A proline in a loop between two strands sat at the centre of this site on the outer membrane lipoprotein Omp10 homolog from Pseudomonadota, with both chains of an antibody Fv gathered around it. All structures and binding outcomes here came from a structure prediction model, and none was measured in an assay.

Target sequence: MKPFAILTLLATAAALASCQSQPRELRPMSSAPQATGVEGSWVDPNGIVSTFAGGTFSTRTTDTNQLLASGNYVNVSPTLVEINMTSLVRNTQSKVNCALATPAQLNCTTDSGAQFSLARRG

Starting Fv: VH: EVQLQESGPSLVKPSQTLSLTCSVTGDSVTSGVWNWIRKFPGNKLEYMGYIFFNGVTYYNPSLKSRISITRDTSKNQYYLQLNSVTTEDTATYYCARTEPGIGLQYWGQGTTLTVSS VL: DVLMTQTPLSLPVSLGDQASISCRSSQSLNEVFDIDFLEWYLQKPGQSPKLLIYKVSNRASGVPDRFSGSGSGTDFTLKISRVEAEDLGVYYCFQSSQYPATFGAGTKLELK

This is the structural model for those sequences.
Amino acid sequence: MKPFAILTLLATAAALASCQSQPRELRPMSSAPQATGVEGSWVDPNGIVSTFAGGTFSTRTTDTNQLLASGNYVNVSPTLVEINMTSLVRNTQSKVNCALATPAQLNCTTDSGAQFSLARRG
Amino acid sequence: EVQLQESGPSLVKPSQTLSLTCSVTGDSVTSGVWNWIRKFPGNKLEYMGYIFFNGVTYYNPSLKSRISITRDTSKNQYYLQLNSVTTEDTATYYCARTEPGIGLQYWGQGTTLTVSS
Amino acid sequence: DVLMTQTPLSLPVSLGDQASISCRSSQSLNEVFDIDFLEWYLQKPGQSPKLLIYKVSNRASGVPDRFSGSGSGTDFTLKISRVEAEDLGVYYCFQSSQYPATFGAGTKLELK
């Protein structure tokens, strides 16, 4: 794990422990997250939630909570993230590069050039 | 039920700034995705941009540095500003709310704005 | 930008006819989020656009079952099984899978 990659706390399993949207992390109590880096949850206008935690990336629907894709990410710089993900719906792999335009806005481009934007939710 | 209503001038001169207000009832502008769309003469629709519940914005690149979308949470309103207008900006302007996972479910009545000397 | 190509641009019908409108995207709409965020809107004269179909095939609340949508990826179709007078107007497809979100040019459904 990188000094720059914020680790997911050891106790990722407890659903009853946290004070923010974190599933809630553990010392979690010291963690009203400051909106730095990509860690946390993000939503697009269509209600797709993307979660970045401990090098792991996933996307889910908000209406049915269906897992759509999962993978990993690395911080290329303080504001740039590379995501390698597998679509569980299409069974395909892709690379996505995202830039933090602000602490609350993430602008992403797929390797085929498709663009989308995410707003921080937590 | 969510209701939206556009207001603003019906006539603006070229090179001026267009400013429109969307007044929202039945929901908070801090709780959803709030959009601007326009319809040109000839019935072509253009998606202009949005403002999120947390104030994050997205703008159509075709409008680049000319567009700004803002809000006033105490008045429950959001706004469109379009700088340096030309006659090509003559259109009917709509505000609309996205229902996540569904689409642009709630629309204002639209307001026609003419750009003319 | 994702180009949304509608055909036909004008569709003259008689009441009771079946109508079919095609929408083709220049890129696959399920590439980013694995869901085709493809919608159909109807704008009747003097009214605001009204959502008919979302996610390709789901009817919005209050939309009659004579409207149906189908397709995936890059090819999408709206069908009206029996055209009624209240169905006349301009139909638009719209994608929000990739930014900027884009509309088709519209298909005017009108009486012969």

Numbering runs sequentially along each chain. H: and L: mark the antibody's heavy and light chains, and unprefixed residues, such as that proline, Pro45, belong to the target. Each step mutated the parent sequence, meaning the best design up to then.

Step 1 changed H:valine 33 to arginine and H:tyrosine 50 to isoleucine, in CDR-H1 and CDR-H2. Both had rested against Pro45. Introducing the pair was predicted to lower binding. H:Arg33 still met the proline, but H:Ile50 hardly reached it, and CDR-H2 lost contacts with Ala104 and Gln105. A proline ring offers no partner for a charge, and isoleucine probably covered it less well than an aromatic face.

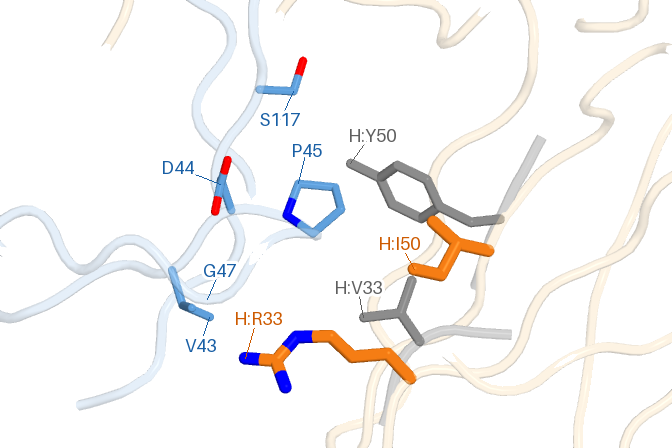
H:Val33 to arginine and H:Tyr50 to isoleucine near Pro45, with old side chains gray, new ones orange and target residues blue. Dashes in these pictures mark polar contacts in a single prediction; the text goes by what most predictions agree on, which may be fewer bonds.

Step 2 changed L:phenylalanine 33 to methionine and L:serine 96 to aspartate. The CDR-L1 phenylalanine had lain against Asp44, Ile48 and Phe116, while the CDR-L3 serine hydrogen-bonded to Asn46 through both backbone and side chain. In this variant, the modelled interaction was weakened. Methionine exchanged Asp44 for Thr59, and aspartate kept only the backbone bond. The missing bond may have mattered, since aspartate cannot donate one as a hydroxyl does.

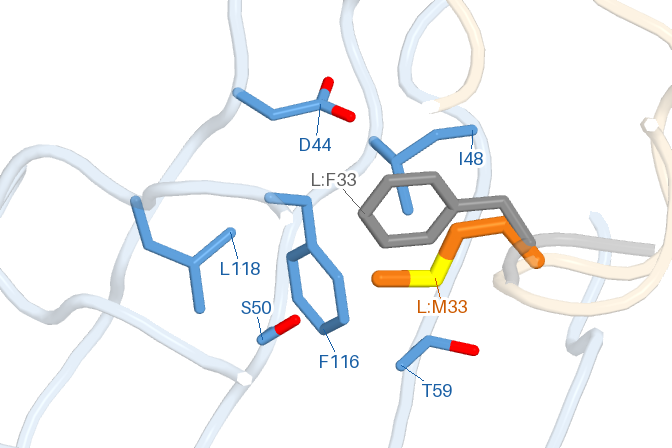
L:Phe33 to methionine, with Asp44, Ile48, Thr59 and Phe116.

Step 3 changed H:threonine 57 to asparagine, L:valine 32 to phenylalanine and L:phenylalanine 33 to isoleucine. The threonine's backbone had bonded to Gln105, and both light-chain residues had touched Phe116. Predicted binding trailed that of the parent sequence. The pose shifted and the Gln105 bond disappeared. L:Phe32 reached Met85 and Val96, while L:Ile33 left Asp44 and Phe116, keeping Ile48 and adding Leu68. With so much moving, no single cause stood out.

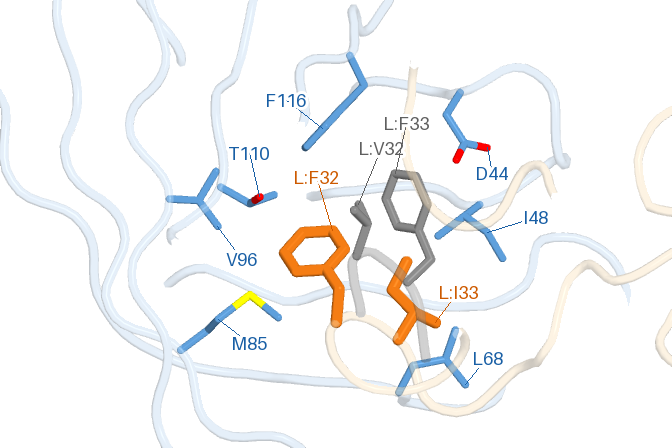
L:Val32 to phenylalanine and L:Phe33 to isoleucine, with Ile48, Leu68, Met85, Val96 and Phe116.

Step 4 changed H:phenylalanine 52 to histidine and L:isoleucine 35 to threonine. The CDR-H2 ring had spanned Val43, Asp44, Pro45 and Ala119, and the CDR-L1 isoleucine had leaned on Leu68. The substitutions reduced predicted affinity. Histidine retained only Ala119, and threonine just grazed Leu68. Both smaller, more polar side chains probably left greasy surface uncovered.

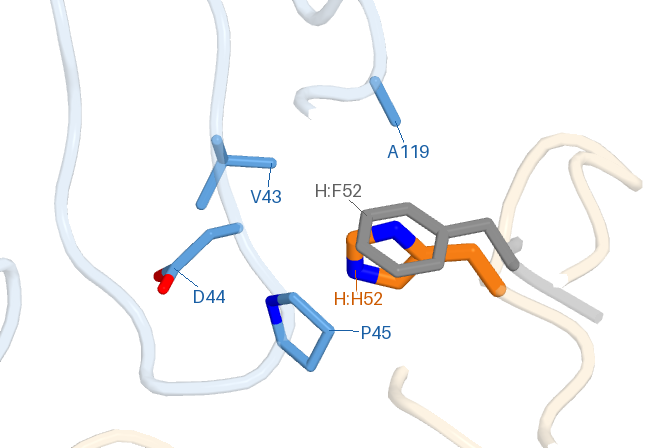
H:Phe52 to histidine, with Val43, Asp44, Pro45 and Ala119.

Step 5 changed H:proline 100 to phenylalanine, L:aspartate 34 to glutamate and L:phenylalanine 37 to threonine. The CDR-H3 proline had only skimmed the Pro45 loop. In CDR-L1, the aspartate had bonded to Ser87, touched Val89 and formed a salt bridge with Arg90, and the phenylalanine had covered Asn46 and Ile48. Introducing all three lowered computed binding. Glutamate kept the aspartate's partners and H:Phe100 met Pro45, but L:Thr37 lost Ile48, and the backbone bond from H:Gly101 to Asn46 vanished. Removing the proline may have reshaped CDR-H3.

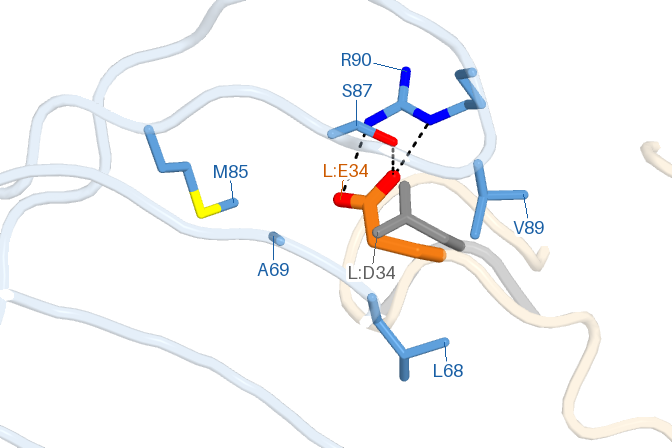
L:Asp34 to glutamate, with Leu68, Ser87, Val89 and Arg90.

Step 6 changed L:isoleucine 35 to leucine, L:phenylalanine 37 to leucine and L:glutamine 98 to asparagine. Their partners had been, respectively, Leu68, the Asn46 and Ile48 pair, and Ala114. In this variant, the predicted interaction was weaker. L:Leu35 kept Leu68, but L:Leu37 missed Ile48, L:Asn98 hardly reached Ala114, and the H:Thr57 bond was lost. Even these conservative replacements seemed to sacrifice useful reach.

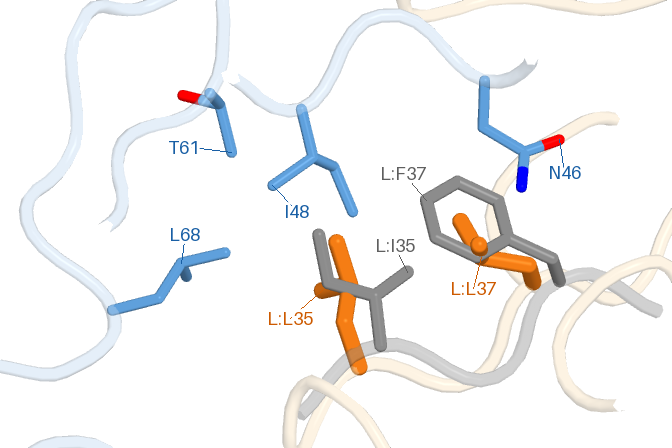
L:Ile35 and L:Phe37 each to leucine, with Asn46, Ile48, Thr61 and Leu68.

Step 7 changed L:phenylalanine 33 to tryptophan and L:phenylalanine 37 to aspartate, replacing both rings that had flanked Ile48. Modelled binding fell behind that of the parent sequence. Tryptophan bonded to Asp44 and extended to Phe57, Thr59 and Met85, while aspartate bonded to Asn46 but left Ile48. Backbone bonds from H:Thr57 to Gln105 and from L:Glu31 to Arg90 were lost. The local gains may have come at the price of a poorer overall fit.

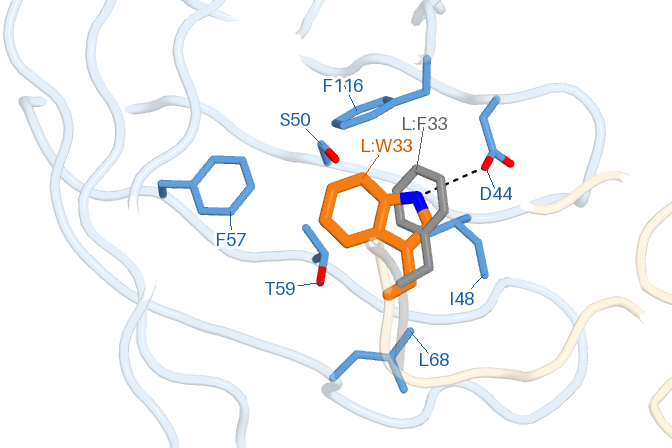
L:Phe33 to tryptophan, with Asp44, Ile48, Phe57, Thr59 and Phe116.

Step 8 changed H:valine 56 to alanine and L:valine 32 to isoleucine. The first had touched Ala104, Gln105 and Ala119, and the second only Phe116. The substitutions enhanced predicted affinity, and both were carried forward. Alanine kept only Gln105, while isoleucine added Ala114. Either the extra nonpolar contact or reduced crowding at CDR-H2 could have helped.

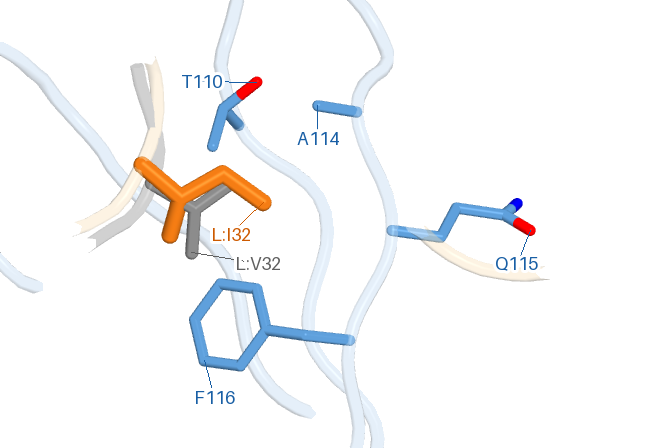
L:Val32 to isoleucine, with Thr110, Ala114, Gln115 and Phe116.

Step 9 changed H:phenylalanine 52 to leucine and L:isoleucine 32 back to valine. The ring had covered Val43 through Pro45 plus Ala119, and the isoleucine Ala114 and Phe116. Introducing these mutations was predicted to lower binding sharply. Valine gave up Ala114, and leucine, like histidine earlier, held only Ala119. This suggested that H:52 needed the ring's shape as well as its hydrophobicity.

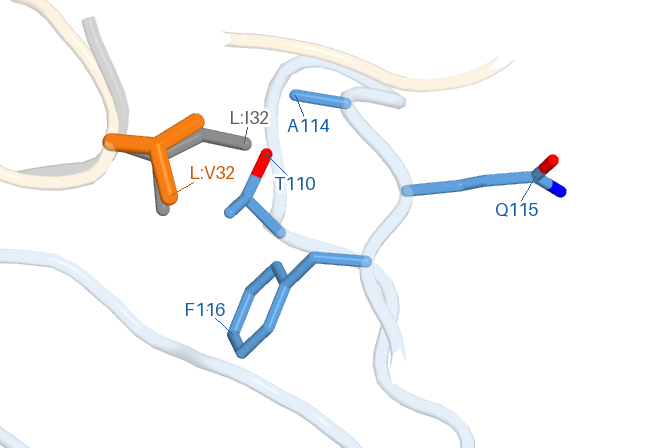
L:Ile32 to valine, with Thr110, Ala114, Gln115 and Phe116.

Step 10 changed H:valine 33 to methionine and H:alanine 56 to glutamine, which had touched Pro45 and Gln105 respectively. In this variant, the computed interaction was greatly weakened. Both contacts survived, but H:Asn54 lost its bond to the Arg120 backbone, and H:Thr57 its bond to Gln105. The longer side chains may have nudged CDR-H2 away from the target.

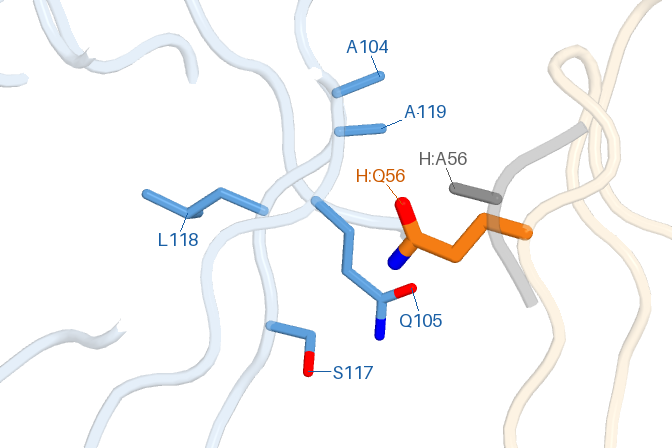
H:Ala56 to glutamine, with Ala104, Gln105, Ser117 and Ala119.

Step 11 changed H:glycine 101 to methionine and L:tyrosine 99 to serine. These CDR3 residues had made backbone-to-backbone bonds with Asn46 and Gln115 respectively, and the tyrosine had also lain along Gln115, Phe116 and Ser117. Predicted binding surpassed that of the parent sequence, and both mutations were kept. The backbone bonds held. Serine gave up the tyrosine's packing, while methionine reached Gly47, Ile48, Thr61 and Asp63. Filling space that glycine had left empty was the likelier benefit, though neither mutation was tried alone.

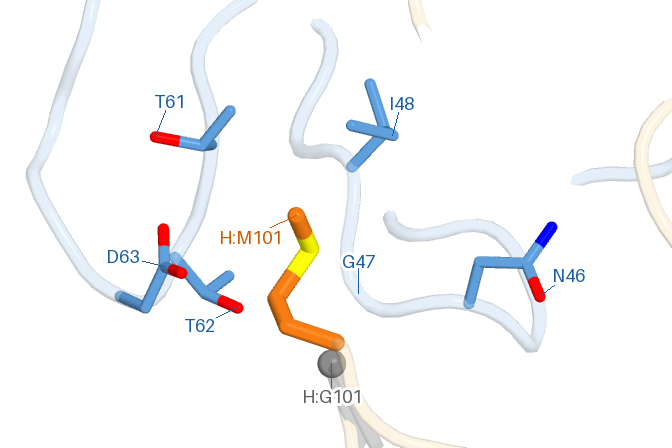
H:Gly101 to methionine, with Asn46, Gly47, Ile48, Thr61 and Asp63.

Step 12 changed H:phenylalanine 52 to aspartate and H:asparagine 54 to methionine. The ring had been touching Asp44, Pro45 and Ala119, and the asparagine bonding to the Arg120 backbone. The substitutions reduced modelled affinity. The new residues merely brushed Ala119 and Arg120 respectively. A carboxylate was probably a poor cover for the proline and an unwelcome neighbour for Asp44, and methionine could not replace the amide's bond.

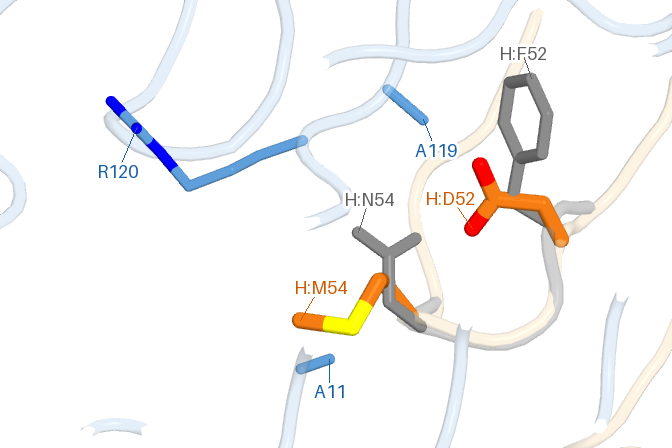
H:Phe52 to aspartate and H:Asn54 to methionine, with Ala119, Arg120 and the old binder laid onto the new pose.

Step 13 changed H:tyrosine 58 to valine, L:serine 99 to leucine and L:alanine 101 to phenylalanine. The tyrosine had grazed Ser117, the serine had held the Gln115 backbone bond, and the alanine had made no consistent contact. Introducing the three raised predicted binding, and all entered the parent sequence. H:Val58 stayed peripheral, L:Leu99 kept the bond and restored packing against Gln115 and Phe116, and L:Phe101 reached Pro45. The added nonpolar contact plausibly outweighed the loss of the H:Asn54 bond to Arg120.

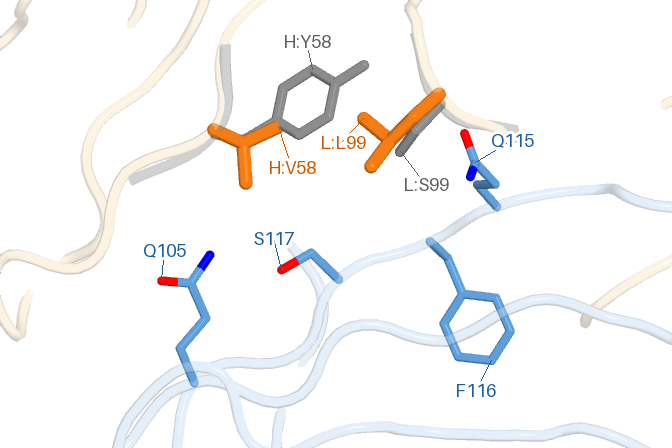
L:Ser99 to leucine and H:Tyr58 to valine, with Gln105, Gln115, Phe116 and Ser117.

Step 14 changed L:isoleucine 32 to valine and L:aspartate 34 to glutamate. The former had touched Ala114 and Phe116, the latter Ser87, Val89 and Arg90. In this variant, the predicted interaction was roughly preserved, and the parent sequence stayed. Valine lost Ala114, while glutamate kept the salt bridge and hydrogen bond and added Leu68. Unless the two effects cancelled, both mutations were mild, which pointed to their companions as the trouble in steps 5 and 9.

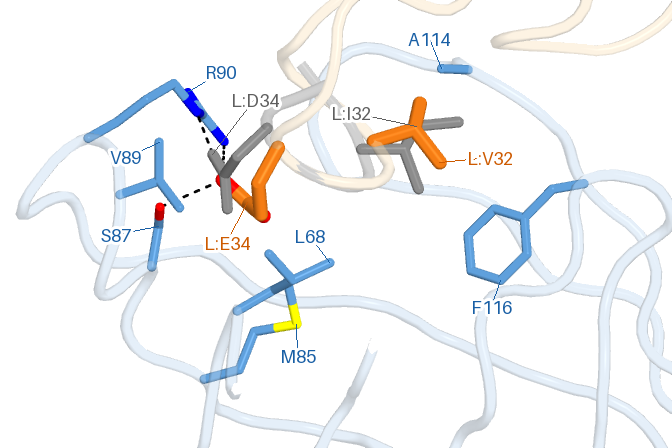
L:Asp34 to glutamate and L:Ile32 to valine, with Ser87, Val89, Arg90, Ala114 and Phe116.

Step 15 changed H:tyrosine 50 to lysine and L:isoleucine 35 to serine, which had sat against Pro45 and Leu68 respectively. Computed binding lagged far behind that of the parent sequence. Lysine still met Pro45, but H:Val33 no longer did, H:Phe52 lost Asp44, and serine scarcely reached Leu68. Putting charged or polar groups on two nonpolar patches was the probable cost.

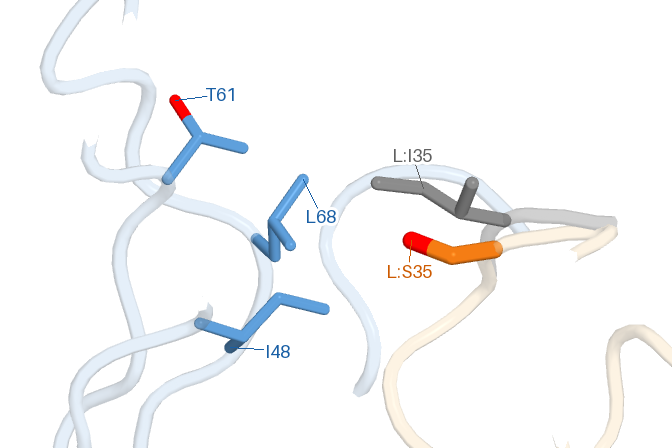
L:Ile35 to serine, with Ile48, Thr61 and Leu68.

Step 16 changed H:tyrosine 50 to tryptophan and L:isoleucine 32 to phenylalanine. The tyrosine had covered Pro45, and the isoleucine Ala114 and Phe116. The substitutions were about neutral for predicted affinity and were not kept. Tryptophan stayed on Pro45, while phenylalanine retained Phe116 and traded Ala114 for Met85, Val96 and Thr110. Both sites apparently had room for a larger ring, without clear benefit.

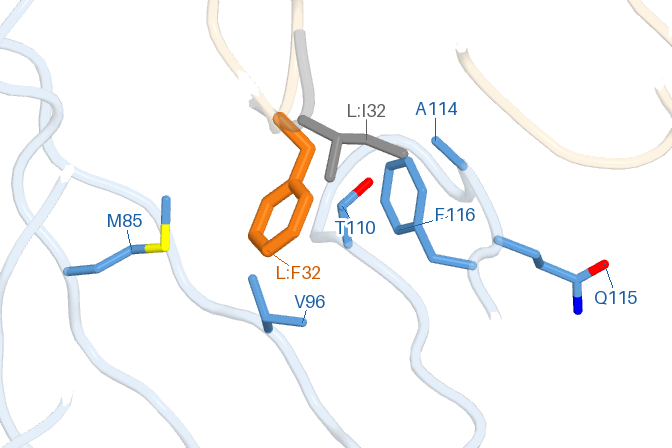
L:Ile32 to phenylalanine, with Met85, Val96, Thr110, Ala114 and Phe116.

The best design overall came from step 13 and was predicted to bind far better than the start. It carried H:Ala56, H:Val58, H:Met101, L:Ile32, L:Leu99 and L:Phe101.

Final Fv: VH: EVQLQESGPSLVKPSQTLSLTCSVTGDSVTSGVWNWIRKFPGNKLEYMGYIFFNGATVYNPSLKSRISITRDTSKNQYYLQLNSVTTEDTATYYCARTEPMIGLQYWGQGTTLTVSS VL: DVLMTQTPLSLPVSLGDQASISCRSSQSLNEIFDIDFLEWYLQKPGQSPKLLIYKVSNRASGVPDRFSGSGSGTDFTLKISRVEAEDLGVYYCFQSSQLPFTFGAGTKLELK

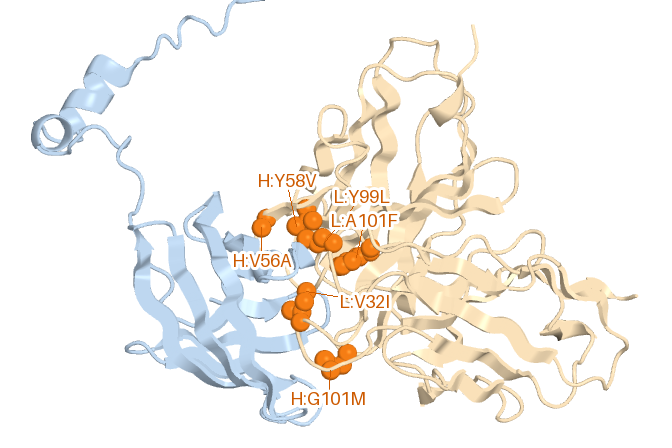
The whole final complex, with the target pale blue, the binder pale orange and side chains that differ from the start as orange spheres.

With the caveat that mutations always came in groups, the predictions favored a nonpolar, largely aromatic collar around Pro45: H:Val33, tyrosine or tryptophan at H:50, and phenylalanine at H:52 and L:101. Around Ile48 they favored phenylalanine at L:33 and L:37 together with methionine at H:101. Leu68 suited a hydrophobe such as isoleucine at L:35, and Phe116 suited leucine at L:99 and valine, isoleucine or phenylalanine at L:32.

The favored polar contacts were an acid at L:34 for Arg90 and Ser87, serine at L:96 for Asn46, and backbone bonds from H:101, L:99 and H:57 to Asn46, Gln115 and Gln105, with a small residue at H:56. The predictions argued against charges beside Pro45, small polar residues facing Leu68, long side chains at H:33 and H:56, and giving up the phenylalanines at H:52, L:33 or L:37.